Sequence variants of a nanobody against a CARDB domain-containing protein

The target is a CARDB domain-containing protein from Streptomycetaceae, possibly a single domain of it: MGPSHHFHIDQRGHSITVTVRNEGSRTSEIEVLVDGKEISLQHVRGRGTTVVGGELPGEPPRPFRVLVHQPRLGSSVPRCTLEMDDTQQPIPERAGV

The starting nanobody, numbered sequentially along its chain: QVQLQESGGGLVQAGGSLRLSCAASGFTFSDYALGWYRQAPGKEREFVAWINDGGSTNYADSVKGRFTISRDNAKNTVYLQMNSLKPEDTAVYYCARENPNEYGVDLYWGQGTQVTVSS

Backbone model:
Amino acid sequence: MGPSHHFHIDQRGHSITVTVRNEGSRTSEIEVLVDGKEISLQHVRGRGTTVVGGELPGEPPRPFRVLVHQPRLGSSVPRCTLEMDDTQQPIPERAGV
Amino acid sequence: QVQLQESGGGLVQAGGSLRLSCAASGFTFSDYALGWYRQAPGKEREFVAWINDGGSTNYADSVKGRFTISRDNAKNTVYLQMNSLKPEDTAVYYCARENPNEYGVDLYWGQGTQVTVSS
């Protein structure tokens, strides 16, 4: 069981939370929550980028995508990017306090 | 130097099938995650399917169960098998490769291939 990394951003009054946990043997678990509700839980083999789609509540619902990058070399710290409204922005890692 | 060339688009009746191909060059193909996005007229480009270097896949809810992404590392090609096509699937389909940097992930894009599904 490897370390967990937690990412969080608020968008349009809703929370998006991403958790990346290394499970060893180049296997990871990636969980995405919207307003505390799990919208995706995946067990992923390999490194590099995983794309996860979702929607924020609304009329109409607002689509977003999270791009989770797990480096293949060097740092083992993942990075997350939010794609929404034709823009991209980093999703910051939440401190483990 | 990164090149992504889509092919296999066309006109198909609802309920039909198509297979898209994305031939890649200019990089070590087996080291990269790739996928498909699509854009209908007047809409934002939307995620369709993704496959990482280890073969793990994920899909947009709207295509899950109907579309299958795969890769052939010997041929440097990513495929999208599209079954049970609907008029809502009409769009330009783009191949994309991950383009990570120290802060996040950007994408390299292909030129696109048109898929038109008639009712």

All structures and outcomes here are computed predictions, and none has been tested by experiment.

1. Does predicted binding go up, go down or stay flat after p.Val105Pro? It goes down. In the starting design, Val105 of the binder's CDR3 rests against target Thr49, Leu67 and His69, and its backbone hydrogen-bonds to Thr81. The variant cannot be placed reliably on the target. Proline lacks an amide hydrogen and restricts the backbone, so it may disturb both bond and packing. The starting design remains the parent sequence, on which the next swaps are made.

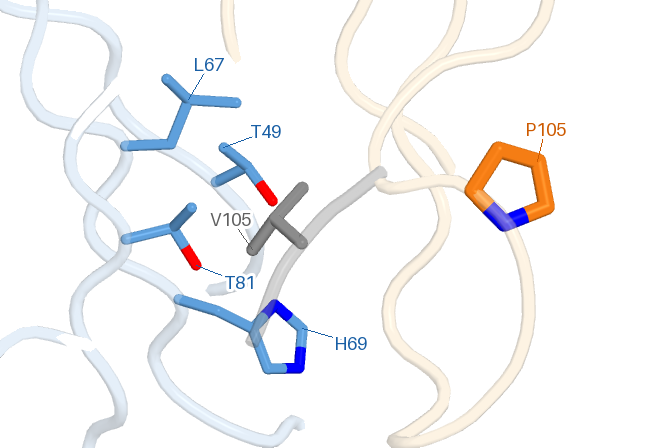
Binder p.Val105Pro overlaid near target Thr49, Leu67, His69 and Thr81, with the old side chain gray, the new one orange and target residues blue. These views use one predicted model apiece and draw its polar contacts as dashes; a bond that most other predictions lack is treated as absent in the text.

2. Is p.Glu102Ile/p.Tyr103Gly predicted to bind worse than the parent sequence? Yes, far worse. These CDR3 residues only graze the target, Glu102 at Arg79 and Tyr103 at Pro90, yet the new design has no dependable pose. Such light contacts do not explain the loss, though a change in loop shape might.

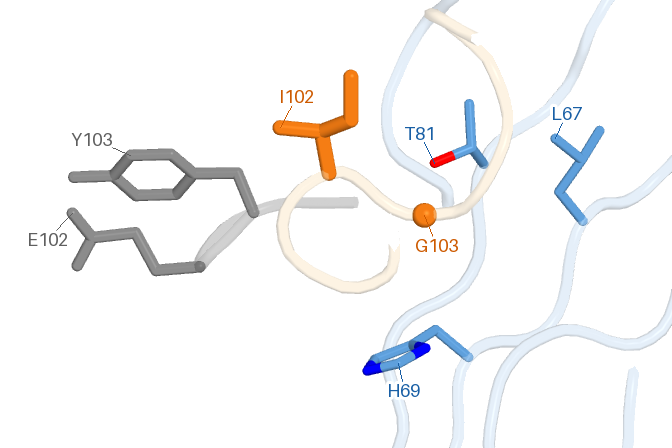
Binder p.Glu102Ile/p.Tyr103Gly overlaid near target Leu67, His69 and Thr81.

3. What is the likely effect of p.Ser56Tyr/p.Asn58Arg? A large loss in predicted binding. In CDR2, Ser56 touches target Val44 and hydrogen-bonds to the backbone of Arg45, while the binder's Asn58 lies against target Gln42 and bonds to the backbone of Val51. No convincing complex emerges after the swaps. Small polar side chains probably fit this close to the target's main chain better than bulky ones, but either swap could be responsible.

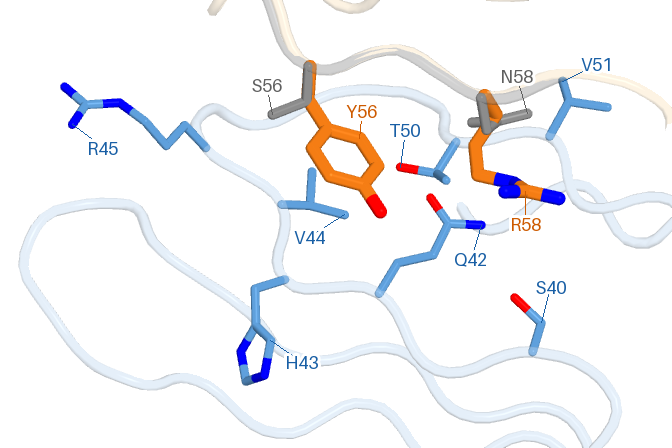
Binder p.Ser56Tyr/p.Asn58Arg overlaid near target Gln42, Val44, Arg45 and Val51.

4. Would you keep p.Pro100Val/p.Asp106Asn or drop it? Keep it; predicted binding improves. In CDR3, Val100 sits against target His69, as proline did. Asp106 brushes target Gln88, and its replacement brushes both Gln88 and Leu67. The contacts change too little to explain the gain, which might come from freeing the backbone or from removing a negative charge. Both swaps enter the parent sequence.

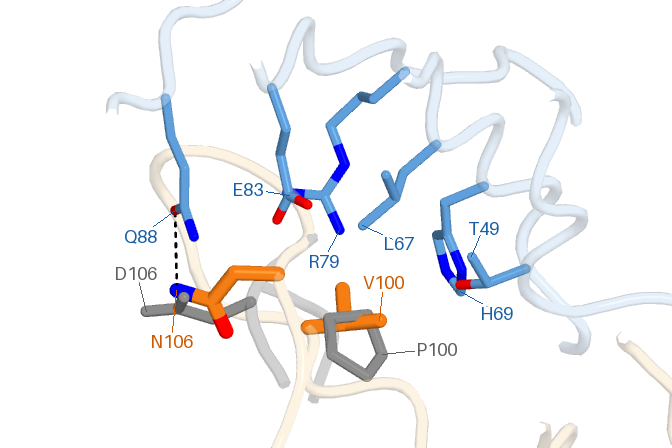
Binder p.Pro100Val/p.Asp106Asn with target Leu67, His69 and Gln88.

5. Up, down or flat: where does modelled binding go after p.Asn52Asp/p.Asn58Val? Far down. In CDR2, Asn52 hydrogen-bonds to the backbone of target Arg45, and Asn58 to target Gln42 and the backbone of Val51. The variant finds no reliable pose. Neither aspartate nor valine has asparagine's side-chain hydrogen-bond donor, which may be what this stretch of target needs.

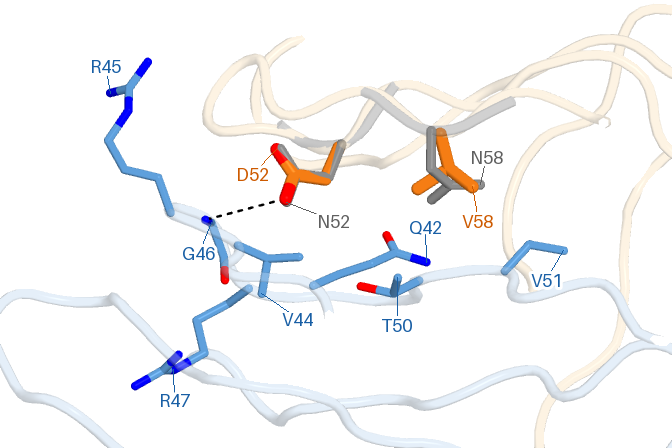
Binder p.Asn52Asp/p.Asn58Val with target Gln42, Arg45 and Val51.

6. Is p.Gly104Leu expected to bind worse than the parent sequence? No, it is predicted to bind better. Gly104 in CDR3 hardly reaches target Arg79 and Thr81, whereas leucine settles against Gln88, Gln89 and Pro90. The binder's neighbouring Val105 also gains contact with target Arg79. A hydrophobic side chain apparently covers surface that glycine leaves open, and Leu104 is carried forward.

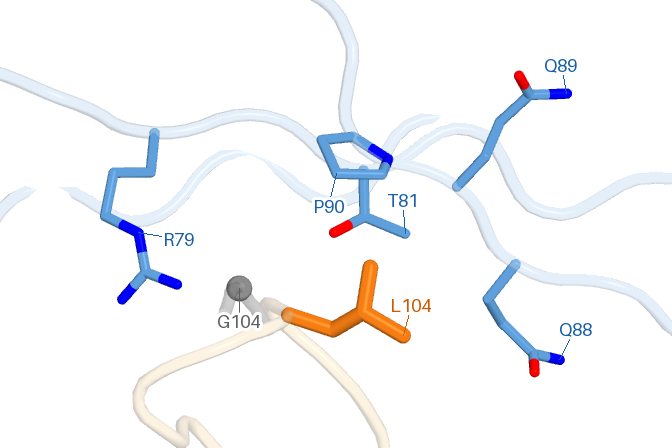
Binder p.Gly104Leu with target Arg79, Thr81, Gln88, Gln89 and Pro90.

7. What is p.Gly54Ser/p.Asn101Tyr likely to do? It brings a gain in predicted binding. Gly54 in CDR2 only skims target Arg45 and Gly46, but Ser54 hydrogen-bonds to Arg45 through its own backbone. In CDR3, position 101 keeps its backbone bond to target Arg79. Some packing is lost: binder Glu44 on target Asp85, Leu104 on Gln88, and Val105 on Arg79. The new bond may outweigh this, although this design alone cannot separate the swaps. Both join the parent sequence.

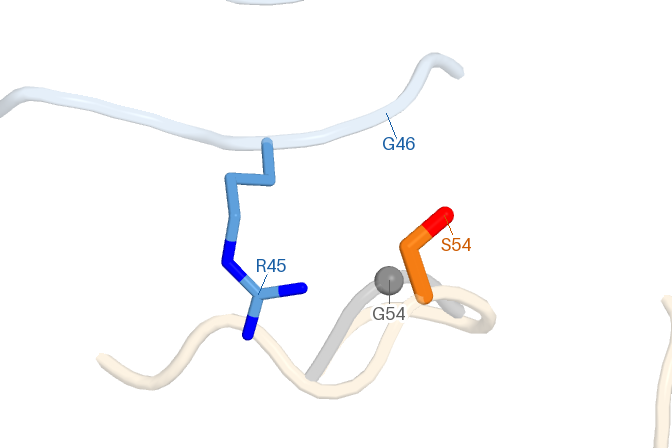
Binder p.Gly54Ser with target Arg45 and Gly46.

8. Would you keep or drop p.Glu98Gln? Drop it; predicted binding suffers badly. Glu98 in CDR3 lies against target Thr49, hydrogen-bonds to its side chain and backbone, and forms a salt bridge with Arg72. With glutamine, the binder's placement becomes uncertain. Since glutamine is nearly the same size but neutral, the negative charge probably matters.

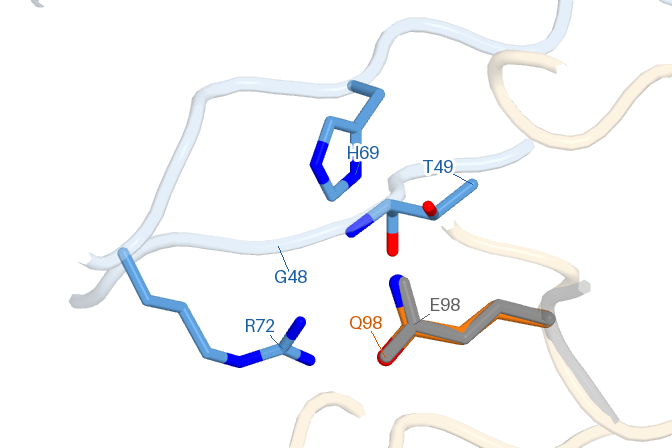
Binder p.Glu98Gln overlaid near target Thr49, His69 and Arg72.

9. Is computed binding up, down or flat after p.Trp50Phe/p.Ser54Tyr? Sharply down. Trp50 in CDR2 covers target Thr49, Thr50 and Val51 and hydrogen-bonds to the backbone of Thr49. Phenylalanine, smaller and without a ring NH, loses that bond and the Thr50 contact. Binder Tyr54 leans on target Arg45 and Gly46 but lacks serine's backbone bond. Elsewhere, binder Glu98 gains a bond to target His69, and Val105 loses its packing against target Thr49. The missing CDR2 bonds are plausible causes, in unknown proportion.

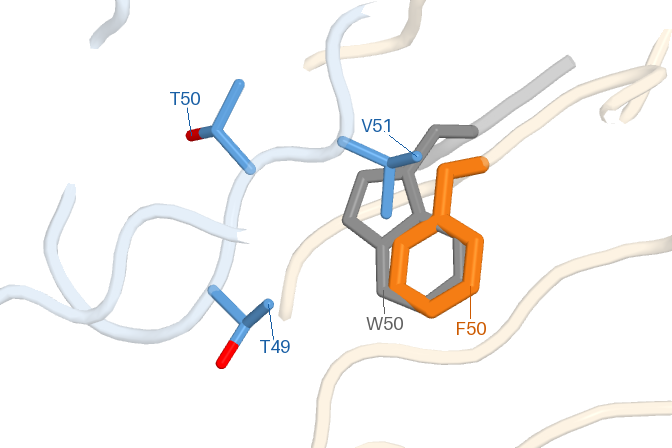
Binder p.Trp50Phe with target Thr49, Thr50 and Val51.

10. Is p.Asp53Tyr/p.Leu107Met a worse predicted binder than the parent sequence? Yes, by a wide margin. Asp53 in CDR2 makes a salt bridge with target Arg72, and Leu107 in CDR3 meets target Leu67. The design yields no trustworthy complex. Tyrosine cannot supply the charge pairing, a reasonable suspect, but methionine may also fit less well.

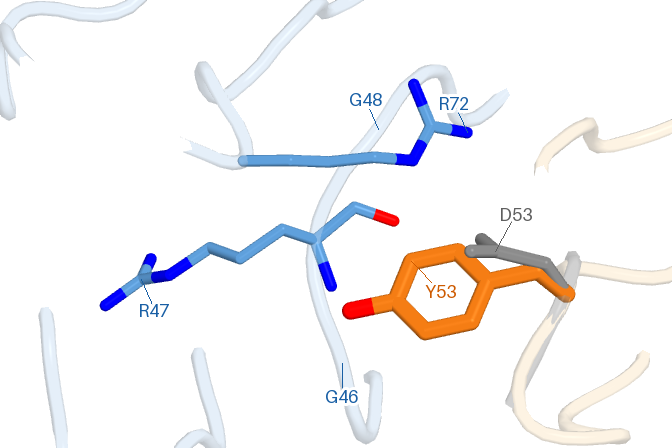
Binder p.Asp53Tyr overlaid near target Gly46, Arg47, Gly48 and Arg72.

11. What effect should we expect from p.Glu98Asp/p.Asn106Pro? A large loss in modelled binding. In the parent sequence, Glu98 engages target Thr49 and Arg72, and Asn106 now rests on target Gln88. The variant has no settled pose. Aspartate keeps the charge but may be too short to reach both partners, while proline could distort CDR3.

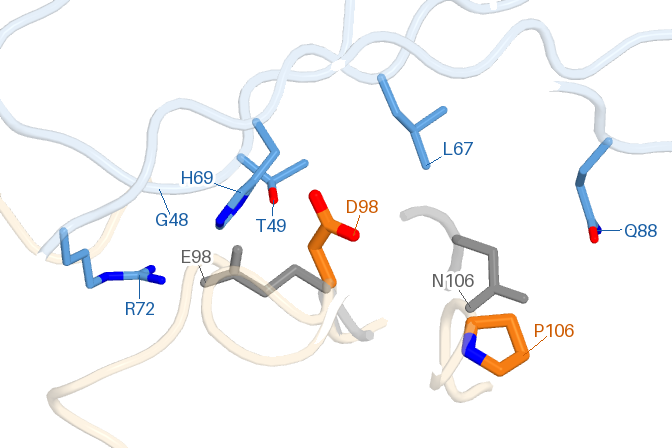
Binder p.Glu98Asp/p.Asn106Pro overlaid near target Thr49, Arg72 and Gln88.

12. Should we keep p.Val105Glu or drop it? Drop it; predicted binding falls steeply. Binder Val105 nestles among target Thr49, Leu67 and His69, with its backbone bonded to Thr81, and glutamate leaves the binding mode unresolved. Burying a longer, charged side chain beside a leucine is probably costly. Taken with the proline result, this suggests a need for a compact nonpolar residue with an ordinary backbone.

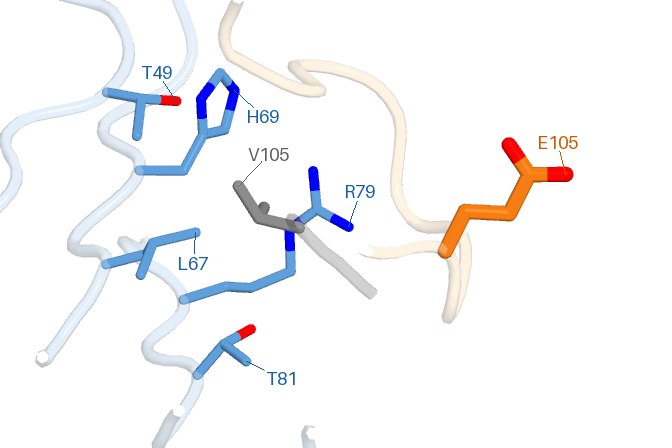
Binder p.Val105Glu overlaid near target Thr49, Leu67, His69 and Thr81.

13. Does p.Glu102Asp/p.Leu104Gln send predicted binding up, send it down or leave it flat? Down. Binder Glu102 now has a backbone bond to target Arg79, which Asp102 merely brushes. Binder Leu104 lies on target Thr81 and Pro90, whereas glutamine makes no lasting contact. The binder's Tyr101 also loses its backbone bond to Arg79, while its Tyr103 gains packing there. The loop seems to loosen, through either swap or both.

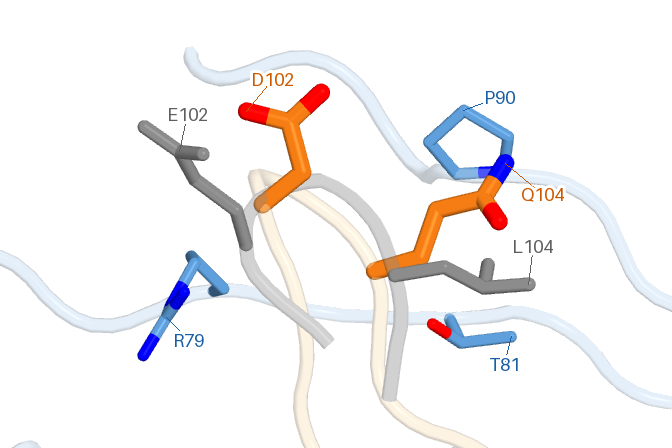
Binder p.Glu102Asp/p.Leu104Gln with target Arg79, Thr81 and Pro90.

14. Is p.Ser54Gly modelled as binding worse than the parent sequence? Yes, much worse. Restoring glycine removes the backbone bond to target Arg45 and leaves only faint contact with Arg45 and Gly46, although binder Asp53 gains a bond to the backbone of target Arg47. Because Tyr101 stays, this design isolates the value of the binder's Ser54. Serine may steady a turn that glycine leaves too flexible.

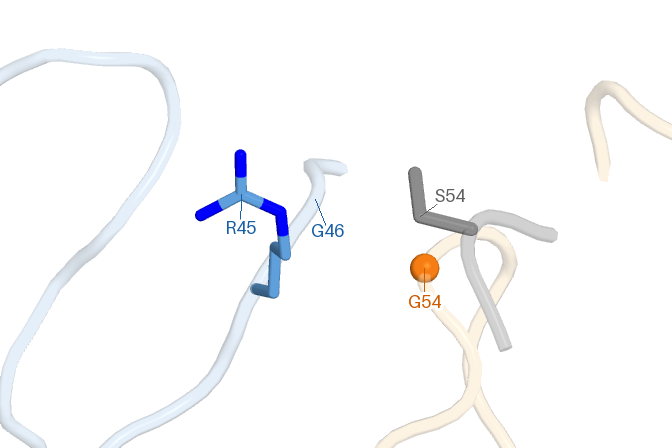
Binder p.Ser54Gly with target Arg45 and Gly46.

15. What is the likely result of p.Ser54Met? A loss in predicted binding. Methionine lies against target Arg45 and Gly46, and framework Glu44 regains contact with target Asp85, but position 54 no longer bonds to Arg45. Glycine, tyrosine and methionine all lack this bond, suggesting that extra packing does not fully replace the geometry serine allows.

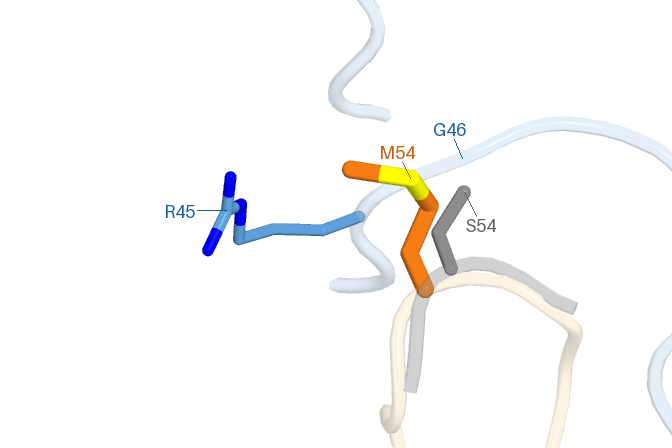
Binder p.Ser54Met with target Arg45 and Gly46.

16. Would you keep p.Ser56Asn/p.Glu98Asp or drop it? Drop it; computed binding suffers greatly. Binder Ser56 bonds to the backbone of target Arg45, and Glu98 holds target Thr49 and Arg72. After the swaps, no pose is well supported. Both designs containing Asp98 fare badly, consistent with a need for glutamate's reach, but each carries another swap that could contribute.

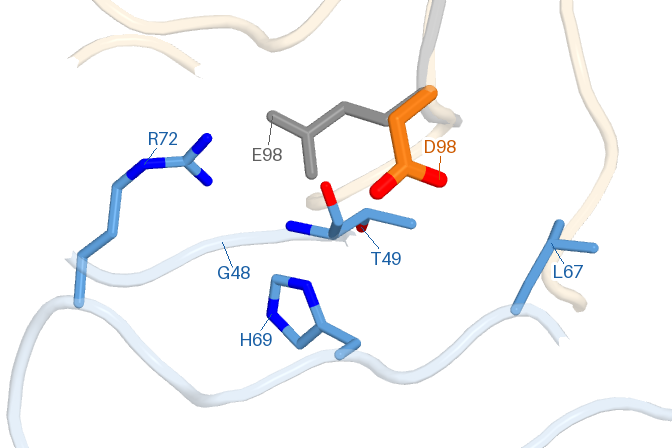
Binder p.Glu98Asp overlaid near target Thr49, His69 and Arg72.

Design 7 is the best overall and is predicted to bind far better than the start, with a confidently modelled interface. It carries p.Gly54Ser/p.Pro100Val/p.Asn101Tyr/p.Gly104Leu/p.Asp106Asn.

Its sequence: QVQLQESGGGLVQAGGSLRLSCAASGFTFSDYALGWYRQAPGKEREFVAWINDSGSTNYADSVKGRFTISRDNAKNTVYLQMNSLKPEDTAVYYCARENVYEYLVNLYWGQGTQVTVSS

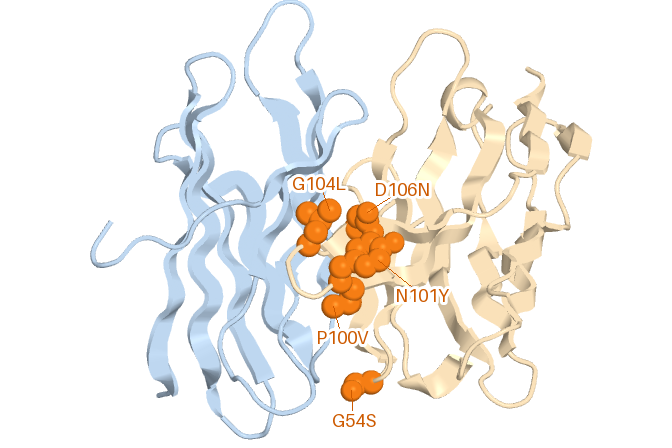
The whole final complex, with the target pale blue, the binder pale orange and side chains that differ from the start as orange spheres.

What, then, does this target want from a binder? In CDR2, the predictions favor small polar residues, with Asn52, Ser54 and Ser56 bonding to target Arg45 and Asn58 to target Gln42 and Val51, alongside the binder's broad Trp50 ring over target Thr49 to Val51. They favor acidic partners for target Arg72, supplied by binder Asp53 and Glu98. In CDR3, they favor nonpolar side chains, Leu104 against target Thr81 and Pro90 and Val105 against target Thr49, Leu67 and His69, flanked by binder Val100 and Leu107 on a loop whose backbone bonds to target Arg79 and Thr81.

The evidence is firmest for binder Ser54, Glu98, Leu104 and Val105, each tested by a single swap. The predictions argue against glycine or bulk at 54, a neutral amide at 98, glycine at 104, and proline or an acid at 105. Less directly, the paired swaps disfavor crowding CDR2, removing its hydrogen-bond donors or shortening Glu98.